The target was the chemotaxis phosphatase CheX from Marinitoga: MERKKIIIGIKKSETVLRNLTGMDIIMEFDKLLISKLNNIINNKSYTLYQTAISKEKKWDFYFTMLSDEFLKFLALVEHYSQIDTIEAEDVLDSFLEIGNIICGNVISVLTSGHNEVKFAIPILLKSSEIKSLTVNAIKIKFEVKETDITGYLLFAFNEGDRNVY

The starting design was an 82-residue minibinder: MSDEEKIRKALEIVRELAGAASLEEVLENSELERVGDDLLIFFDHEGREKIAILRGDTVTFIPDVSDSPFSIEFGRRIERRL

Structure prediction before any mutation:
């Protein structure tokens, strides 16, 4: 398992988000496990889904929140004054933008060393609609210092061969 | 202090917390990666990888990484100032 690459990707994401928001964001690898995605996701949220392909490999990538604290973070980024009433639908554009940053940095490191990797445009899926599949699930601790925002994010993926025979 | 001096002190903290015999052992068996404000230190010691993160004047050390066919989990984190 490529844990060094995962850690580097998470720290790259942290760096970009700190620079973008001016907030003291901490993102830390918590654990990686092999599991059915639908057993570990928050069914009440959205999942960012993206695929990548190279000549020999294909990947499916999933990003979602495990706790509602990420909604509060997104509400702070968008300068909402009342974050207790924020729903996922209120911050979907920010979820997509921030999720693309996190996914892009982790995906870039995970696909490094493969030639001519092409990436699909990320799409938002309702997490309750995701079918049962086995993934490598990366649990990420997420916190914003000097606030009470602390929670978990999930970055999940699987990797397959393009030779389907 | 200089960046080089900070790195040397951080590696000595890693040596101490990991229980390594010498700074040379840490130097020879570590991969260093700078990411933004962080220096990531991946030290291979006794067949296990130990991880440290230097940010500012603080080293965070993760001595235990539990590997199995089904999971990778970090253990307790230890913080030290330079």
């Amino acid at each position: 398992m490529e844990r060094k690459k995962i850690i580097i990707g998470i720290k790259k994401s942290e760096t970009v988000l700190r620079n973008l928001t001016g907030m003291d964001i901490i993102m830390e690898f918590d654990k990686l496990l092999i599991s059915k995605l639908n057993n570990i996701i928050n069914n009440k949220s959205y999942t960012l889904y993206q695929t990548a392909i190279s000549k020999e490999k294909k990947w499916d990538f999933y990003f979602t929140m495990l706790s509602d604290e990420f909604l509060k973070f997104l509400a702070l980024v968008e300068h909402y004054s009342q974050i207790d009433t924020i729903e996922a639908e209120d911050v979907l554009d920010s979820f997509l933008e921030i999720g693309n940053i996190i996914c892009g940095n982790v995906i870039s490191v995970l696909t490094s060393g493969h030639n001519e990797v092409k990436f699909a445009i990320p799409i938002l899926l309702k997490s309750s609609e995701i079918k049962s599949l086995t993934v490598n699930a990366i649990k990420i601790k997420f916190e914003v210092k000097e606030t009470d925002i602390t929670g978990y994010l999930l970055f999940a993926f699987n990797e397959g061969d393009r030779n389907v025979y | 202090m200089s960046d080089e001096e900070k790195i040397r002190k951080a590696l000595e903290i890693v040596r101490e917390l990991a229980g390594a015999a010498s700074l040379e052992e840490v130097l020879e068996n570590s991969e260093l990666e700078r990411v933004g404000d962080d220096l990531l230190i991946f030290f291979d010691h006794e067949g296990r990888e130990k991880i440290a993160i230097l940010r500012g004047d603080t080293v965070t050390f993760i001595p235990d990484v539990s590997d199995s066919p089904f999971s990778i989990e970090f253990g307790r984190r230890i913080e030290r100032r330079l």

The site on CheX comprised a helix and a neighboring strand. The helix presented Ile7 and Ile8 among the basic residues Arg3, Lys4, Lys11 and Lys12, while the stretch from Phe29 to Ile34 offered hydrophobic side chains and backbone for hydrogen bonding. The binder laid its strands against the helix and paired its sixth strand with the target's. All structures and changes in binding described here came from computation, not experiment. Each design was made from the best so far, called the incumbent.

The first design was E49D+I51L+D64E. Binder Glu49 had formed a salt bridge with target Lys4, Ile51 had only grazed target Ile7, and Asp64 had made no lasting contact. Together, the mutations improved predicted affinity. Leu51 now rested against Ile7, while Asp49 and Glu64 had no steady partner. Better hydrophobic packing may have been responsible, although no mutation was tested alone. This design became the incumbent.

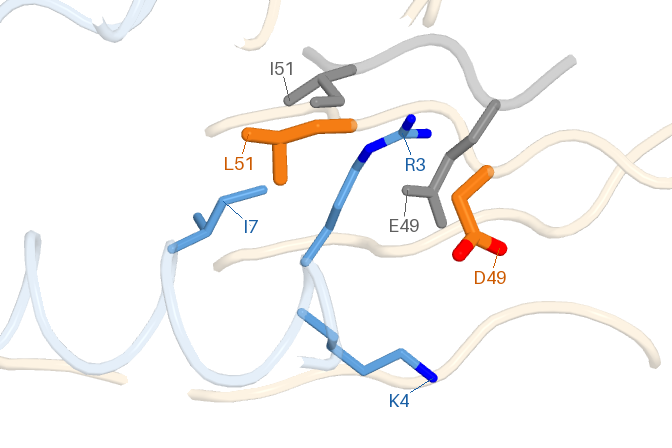
E49D and I51L near target Arg3, Lys4 and Ile7, with old side chains gray, new ones orange and target residues blue. Only one of the repeated predictions is pictured each time, with dashes for its possible hydrogen bonds; the text follows the consensus of the predictions, so the two can differ.

In E31W+F42M+E64Y, the binder exchanged Glu31, which paired with target Lys4; Phe42, which covered target Lys4, Ile7 and Ile8; and the unengaged Glu64. The predicted consequence for complex formation was a large loss. No reliable pose emerged, so the cost of removing a salt bridge and an aromatic ring could only be inferred.

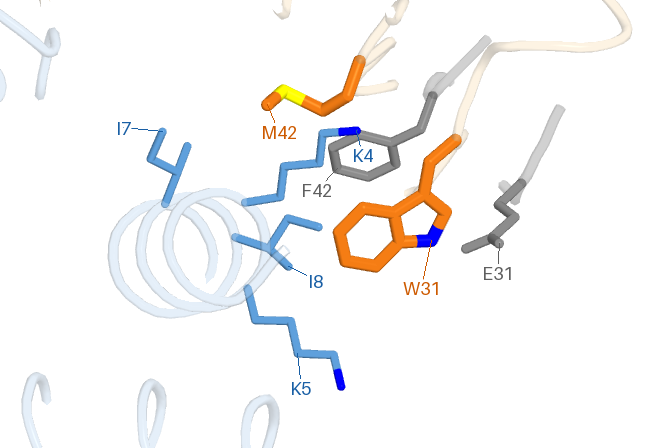
E31W and F42M near target Lys4, Lys5, Ile7 and Ile8.

E28R+L51V+F74L altered the binder's unengaged Glu28, Leu51 on target Ile7, and Phe74, which lay against target Ile7, Phe29, Asp30 and Leu32. Modelled affinity stood below the incumbent's. Val51 scarcely reached Ile7, Arg28 found no partner, and Leu74 kept only Phe29 and a backbone hydrogen bond to Asp30. The smaller hydrophobic side chains probably left the interface underfilled.

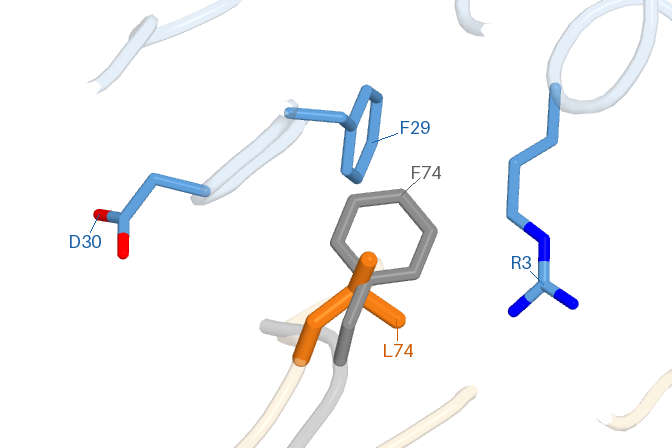
F74L near target Arg3, Phe29 and Asp30, with the old binder laid onto the new pose.

F74V+R77H replaced the same ring along with binder Arg77, then paired with target Asp30. Computed affinity decreased sharply, and the binder could not be placed with confidence. Valine was plausibly too short to stand in for phenylalanine, and a mostly neutral histidine would be a weaker partner for aspartate.

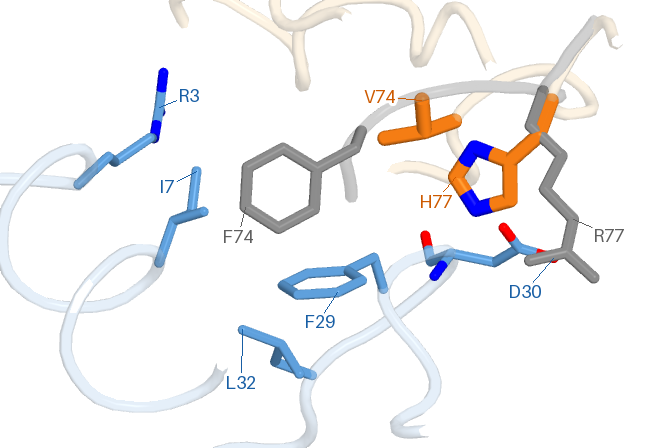
F74V and R77H laid onto the earlier design's pose, near target Ile7, Phe29, Asp30 and Leu32.

P69E+R76E changed two binder loop residues: Pro69, which brushed target Ile34, and Arg76, which had no stable contact. The variant was predicted to bind much more strongly. Glu69 still only brushed Ile34 and Glu76 remained free, so direct contacts did not explain the gain. A more negative binder may have suited the basic site, or the loops may have settled differently. Both mutations were carried forward in the new incumbent.

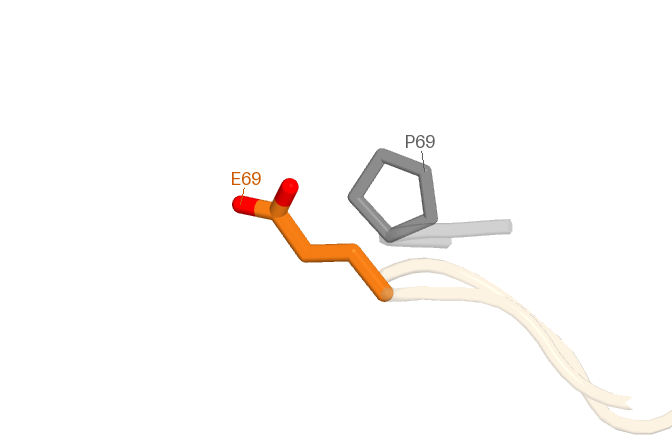
P69E, with no target residue close enough to be drawn.

F70P+F74K substituted binder Phe70, whose backbone bonded to target Ile34, and Phe74, seated among target Ile7, Phe29 and Leu32. Predicted affinity was severely compromised. The pose shifted, and neither new residue held a contact. Proline lacks an amide hydrogen and lysine is costly to bury, so either could have disturbed the strand pairing.

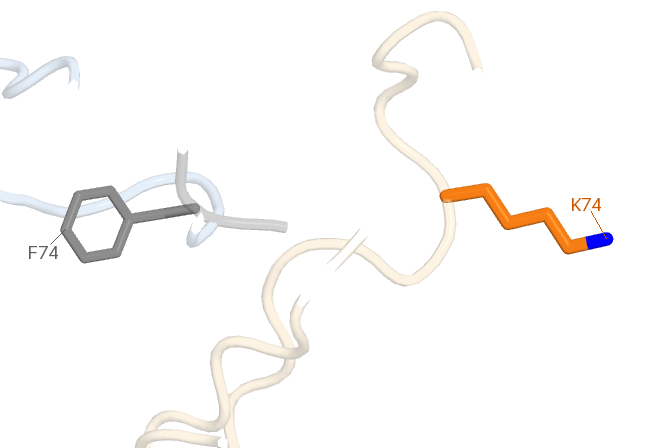
F74K, with the old binder laid onto the new pose and no target residue near enough to draw.

V35I+R55H+F74M changed Val35, which touched target Lys11 and Lys12; Arg55, near the like-charged target Arg18; and Phe74 in its hydrophobic seat. The computed result was a large loss of binding. Ile35 added target Ile8 and His55 grazed Arg18, but Met74 lost target Ile7 and Leu32. A flexible chain seemed a poor substitute for the ring, though its effect was not isolated.

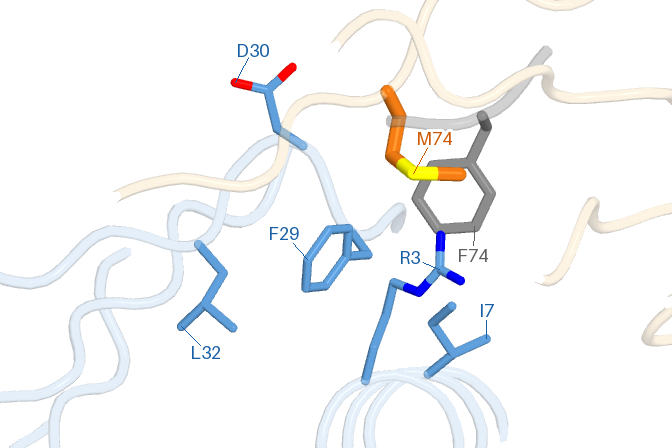
F74M near target Ile7, Phe29, Asp30 and Leu32.

Before D49Y+I72L, binder Asp49 had come to pair with target Arg3, and Ile72 lay against target Arg3, Ile6 and Leu32. Expected affinity afterward stood far below the incumbent's. Tyr49 made only glancing contacts, while Leu72 kept its backbone bond to Leu32 but traded packing on Ile6 and Leu32 for target Phe29. The lost charge and the altered branching may both have mattered.

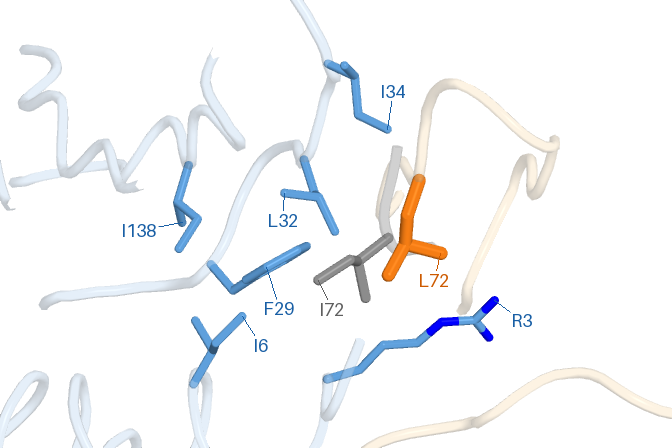
I72L near target Arg3, Ile6, Phe29 and Leu32.

V35I+F42L+E73I involved Val35 beside target Lys11 and Lys12, Phe42 over target Ile7 and Ile8, and Glu73, salt-bridged to target Lys31. Predicted affinity fell steeply. Without a trustworthy pose, the missing ring and missing charge remained only candidate causes.

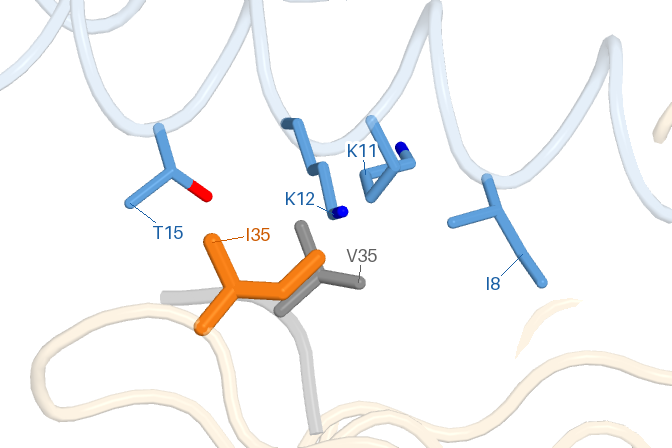
V35I near target Ile8, Lys11, Lys12 and Thr15.

D38H+F70Y+E73A replaced Asp38 and Glu73, the partners of target Lys11 and Lys31, and Phe70, backbone-bonded to target Ile34. The variant was modelled as binding far less strongly. His38 hydrogen-bonded to target Glu14 and Ala73 still touched Lys31, but their salt bridges were gone, and Tyr70 lacked the backbone bond. The new hydrogen bond apparently could not compensate.

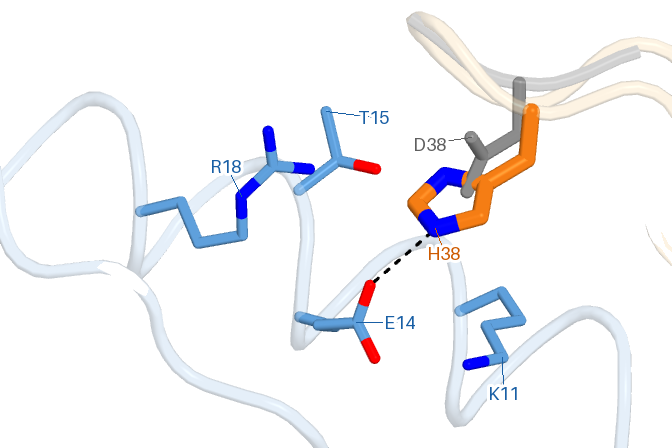
D38H near target Lys11, Glu14, Thr15 and Arg18.

R55Q+V65F+F70V changed Arg55 near target Arg18, Val65, which touched and hydrogen-bonded to target Arg3, and Phe70 opposite target Ile34. These mutations greatly weakened computed affinity. Gln55 gained a hydrogen bond to target Lys11, and Phe65 still touched Arg3, but the backbone bonds at positions 65 and 70 disappeared. Their loss may have outweighed any relief of charge repulsion.

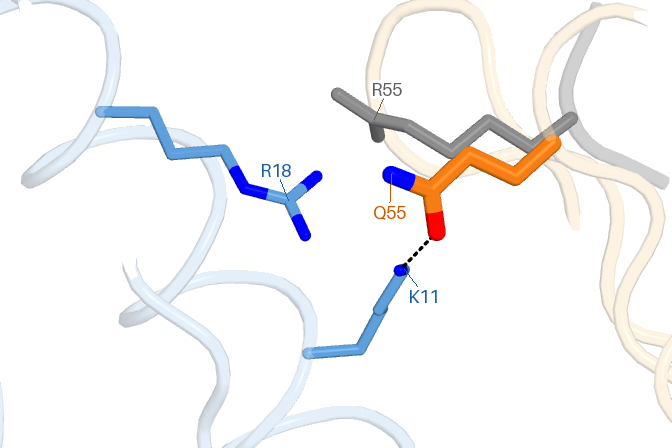
R55Q near target Lys11 and Arg18.

L40I+F42W reshaped the binder's hydrophobic center, where Leu40 met target Ile8 and Lys11 and Phe42 met target Lys4, Ile7 and Ile8. The predicted effect on complex formation was a heavy loss. Ile40 kept the same partners, whereas Trp42 no longer engaged Ile8. This suggested that the helix surface required a particular shape as well as hydrophobicity.

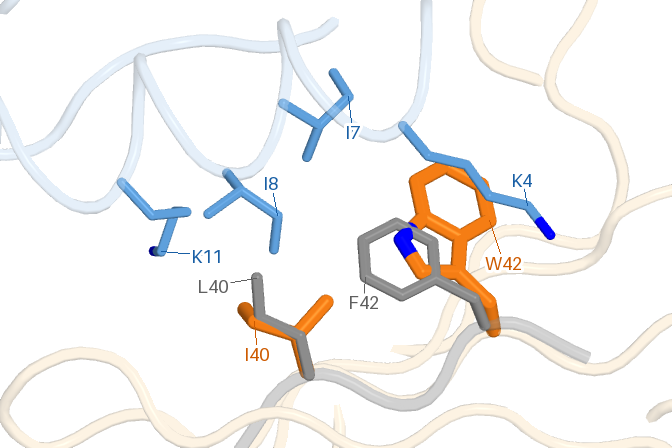
F42W and L40I near target Lys4, Ile7, Ile8 and Lys11.

E33K+D38H+E73Q exchanged three binder acids: Glu33 on target Ile8, and Asp38 and Glu73, paired with target Lys11 and Lys31. Modelled affinity lay far below the incumbent's. Lys33 and His38 retained their packing, but His38 and Gln73 formed no salt bridges. Shifting the binder toward positive charge probably suited this lysine-rich surface poorly.

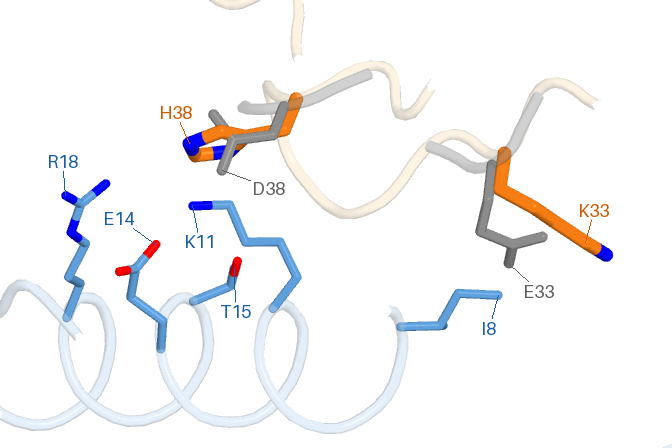
D38H and E33K near target Ile8, Lys11, Glu14 and Arg18.

F42I+R55K altered Phe42, over target Lys4, Ile7 and Ile8, and Arg55, near target Arg18. Expected affinity dropped greatly, and no dependable pose was found. Since lysine preserved the charge at position 55, loss of the ring was the likelier cause, though an unproven one.

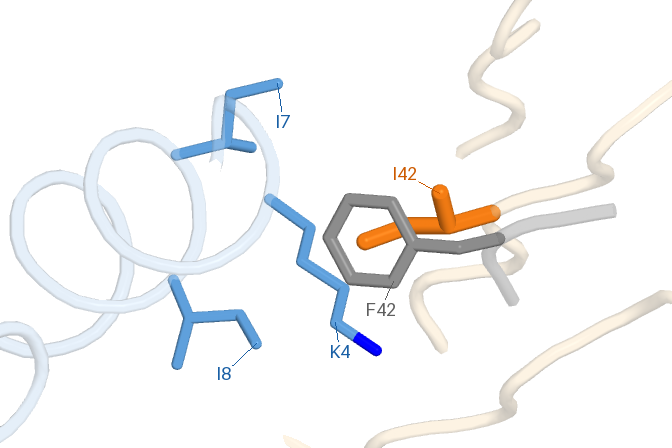
F42I near target Lys4, Ile7 and Ile8.

E31M+D38Q replaced the binder acids paired with target Lys4 and Lys11. The variant was predicted to bind much more weakly. Met31 leaned on Lys4, Gln38 hydrogen-bonded to target Glu14, and binder Val65 and Asp67 let go of target Arg3. New salt bridges elsewhere seemingly did not make up for the original ones.

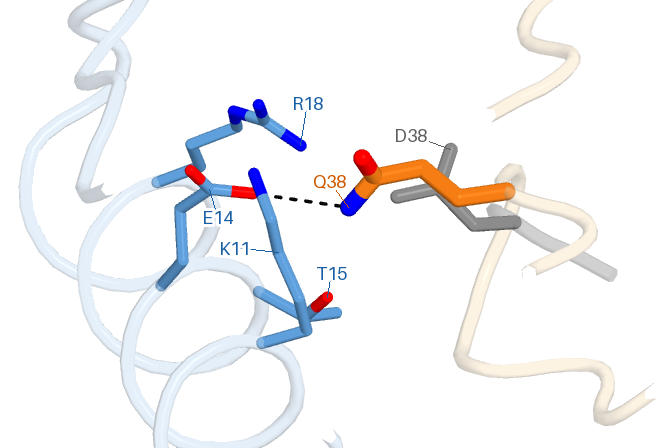
D38Q near target Lys11, Glu14, Thr15 and Arg18.

E31K+F70L changed binder Glu31, the partner of target Lys4, and Phe70, bonded to target Ile34. Computed affinity was strongly reduced. Leu70 preserved the backbone bond, but the binder's new Lys31 had no steady contact, and Val65 lost its hydrogen bond to target Arg3. Charge reversal beside Lys4 offered the simplest explanation.

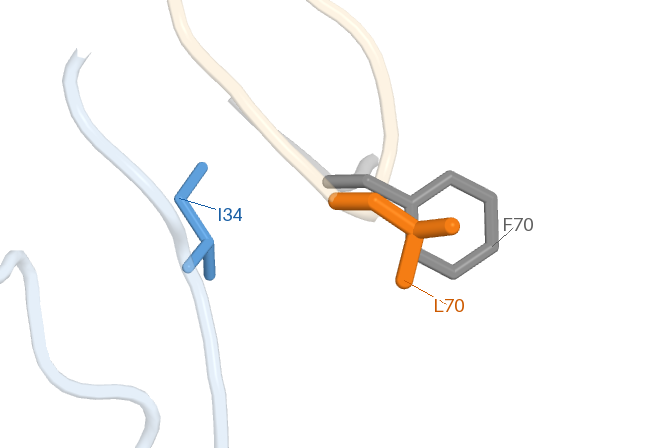
F70L near target Ile34.

E69P+S71T+F74L acted on Glu69, which grazed target Ile34; Ser71, against target Lys31 and Leu33; and Phe74, among target Ile7, Phe29, Asp30 and Leu32. A large loss of binding was predicted. Pro69 still grazed Ile34, but Thr71 kept only Leu33 and Leu74 only Phe29. Reduced packing probably contributed, as might the return of proline.

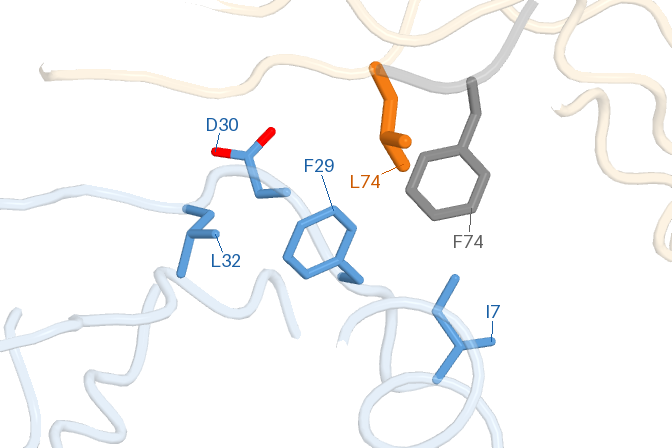
F74L near target Ile7, Phe29, Asp30 and Leu32.

R55Y+V65E replaced Arg55, near target Arg18, and Val65, against target Arg3. Predicted affinity stood far below the incumbent's. Tyr55 touched the target only lightly, and Glu65 formed a salt bridge with Arg3 in place of valine's packing and backbone bond. Close fit there may have been worth more than an added charge pair.

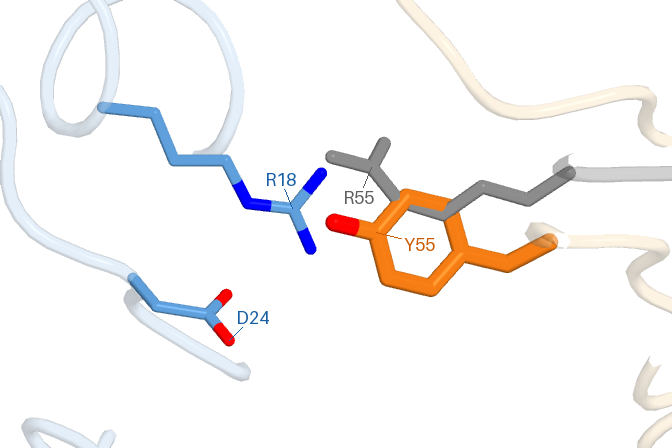
R55Y near target Arg18 and Asp24.

The best design overall was the fifth, which carried E49D+I51L+D64E+P69E+R76E and was predicted to bind far better than the start: MSDEEKIRKALEIVRELAGAASLEEVLENSELERVGDDLLIFFDHEGRDKLAILRGDTVTFIPEVSDSEFSIEFGERIERRL

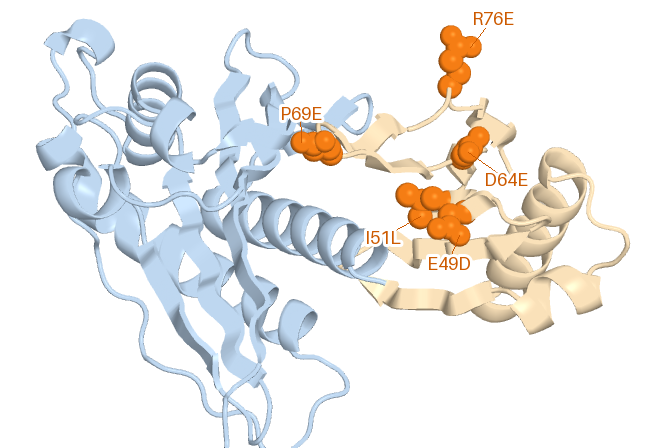
The final complex, with the target pale blue, the binder pale orange and side chains differing from the start as orange spheres.

The predictions favored a closely fitted hydrophobic center. Binder Leu40, Phe42 and Leu51 covered target Ile7 and Ile8, while Ile72 and Phe74 reached both the target helix and the adjoining strand. Every design that replaced Phe42 or Phe74 fared worse, although each also carried other mutations. Backbone hydrogen bonds from binder positions 70, 72 and 74 to target Ile34, Leu32 and Asp30 secured the edge, and a compact valine at position 65 fitted against target Arg3.

Around this center, the predictions favored acids: binder Glu31 for target Lys4, Asp38 for target Lys11, Asp49 and Asp67 for target Arg3, and Glu73 for target Lys31. Glutamates at loop positions 69 and 76 helped as a pair without forming new contacts. The changes to avoid, on this evidence, were resizing the central phenylalanines, disturbing the strand pairing, and neutralizing or reversing the acids that faced the target's basic residues.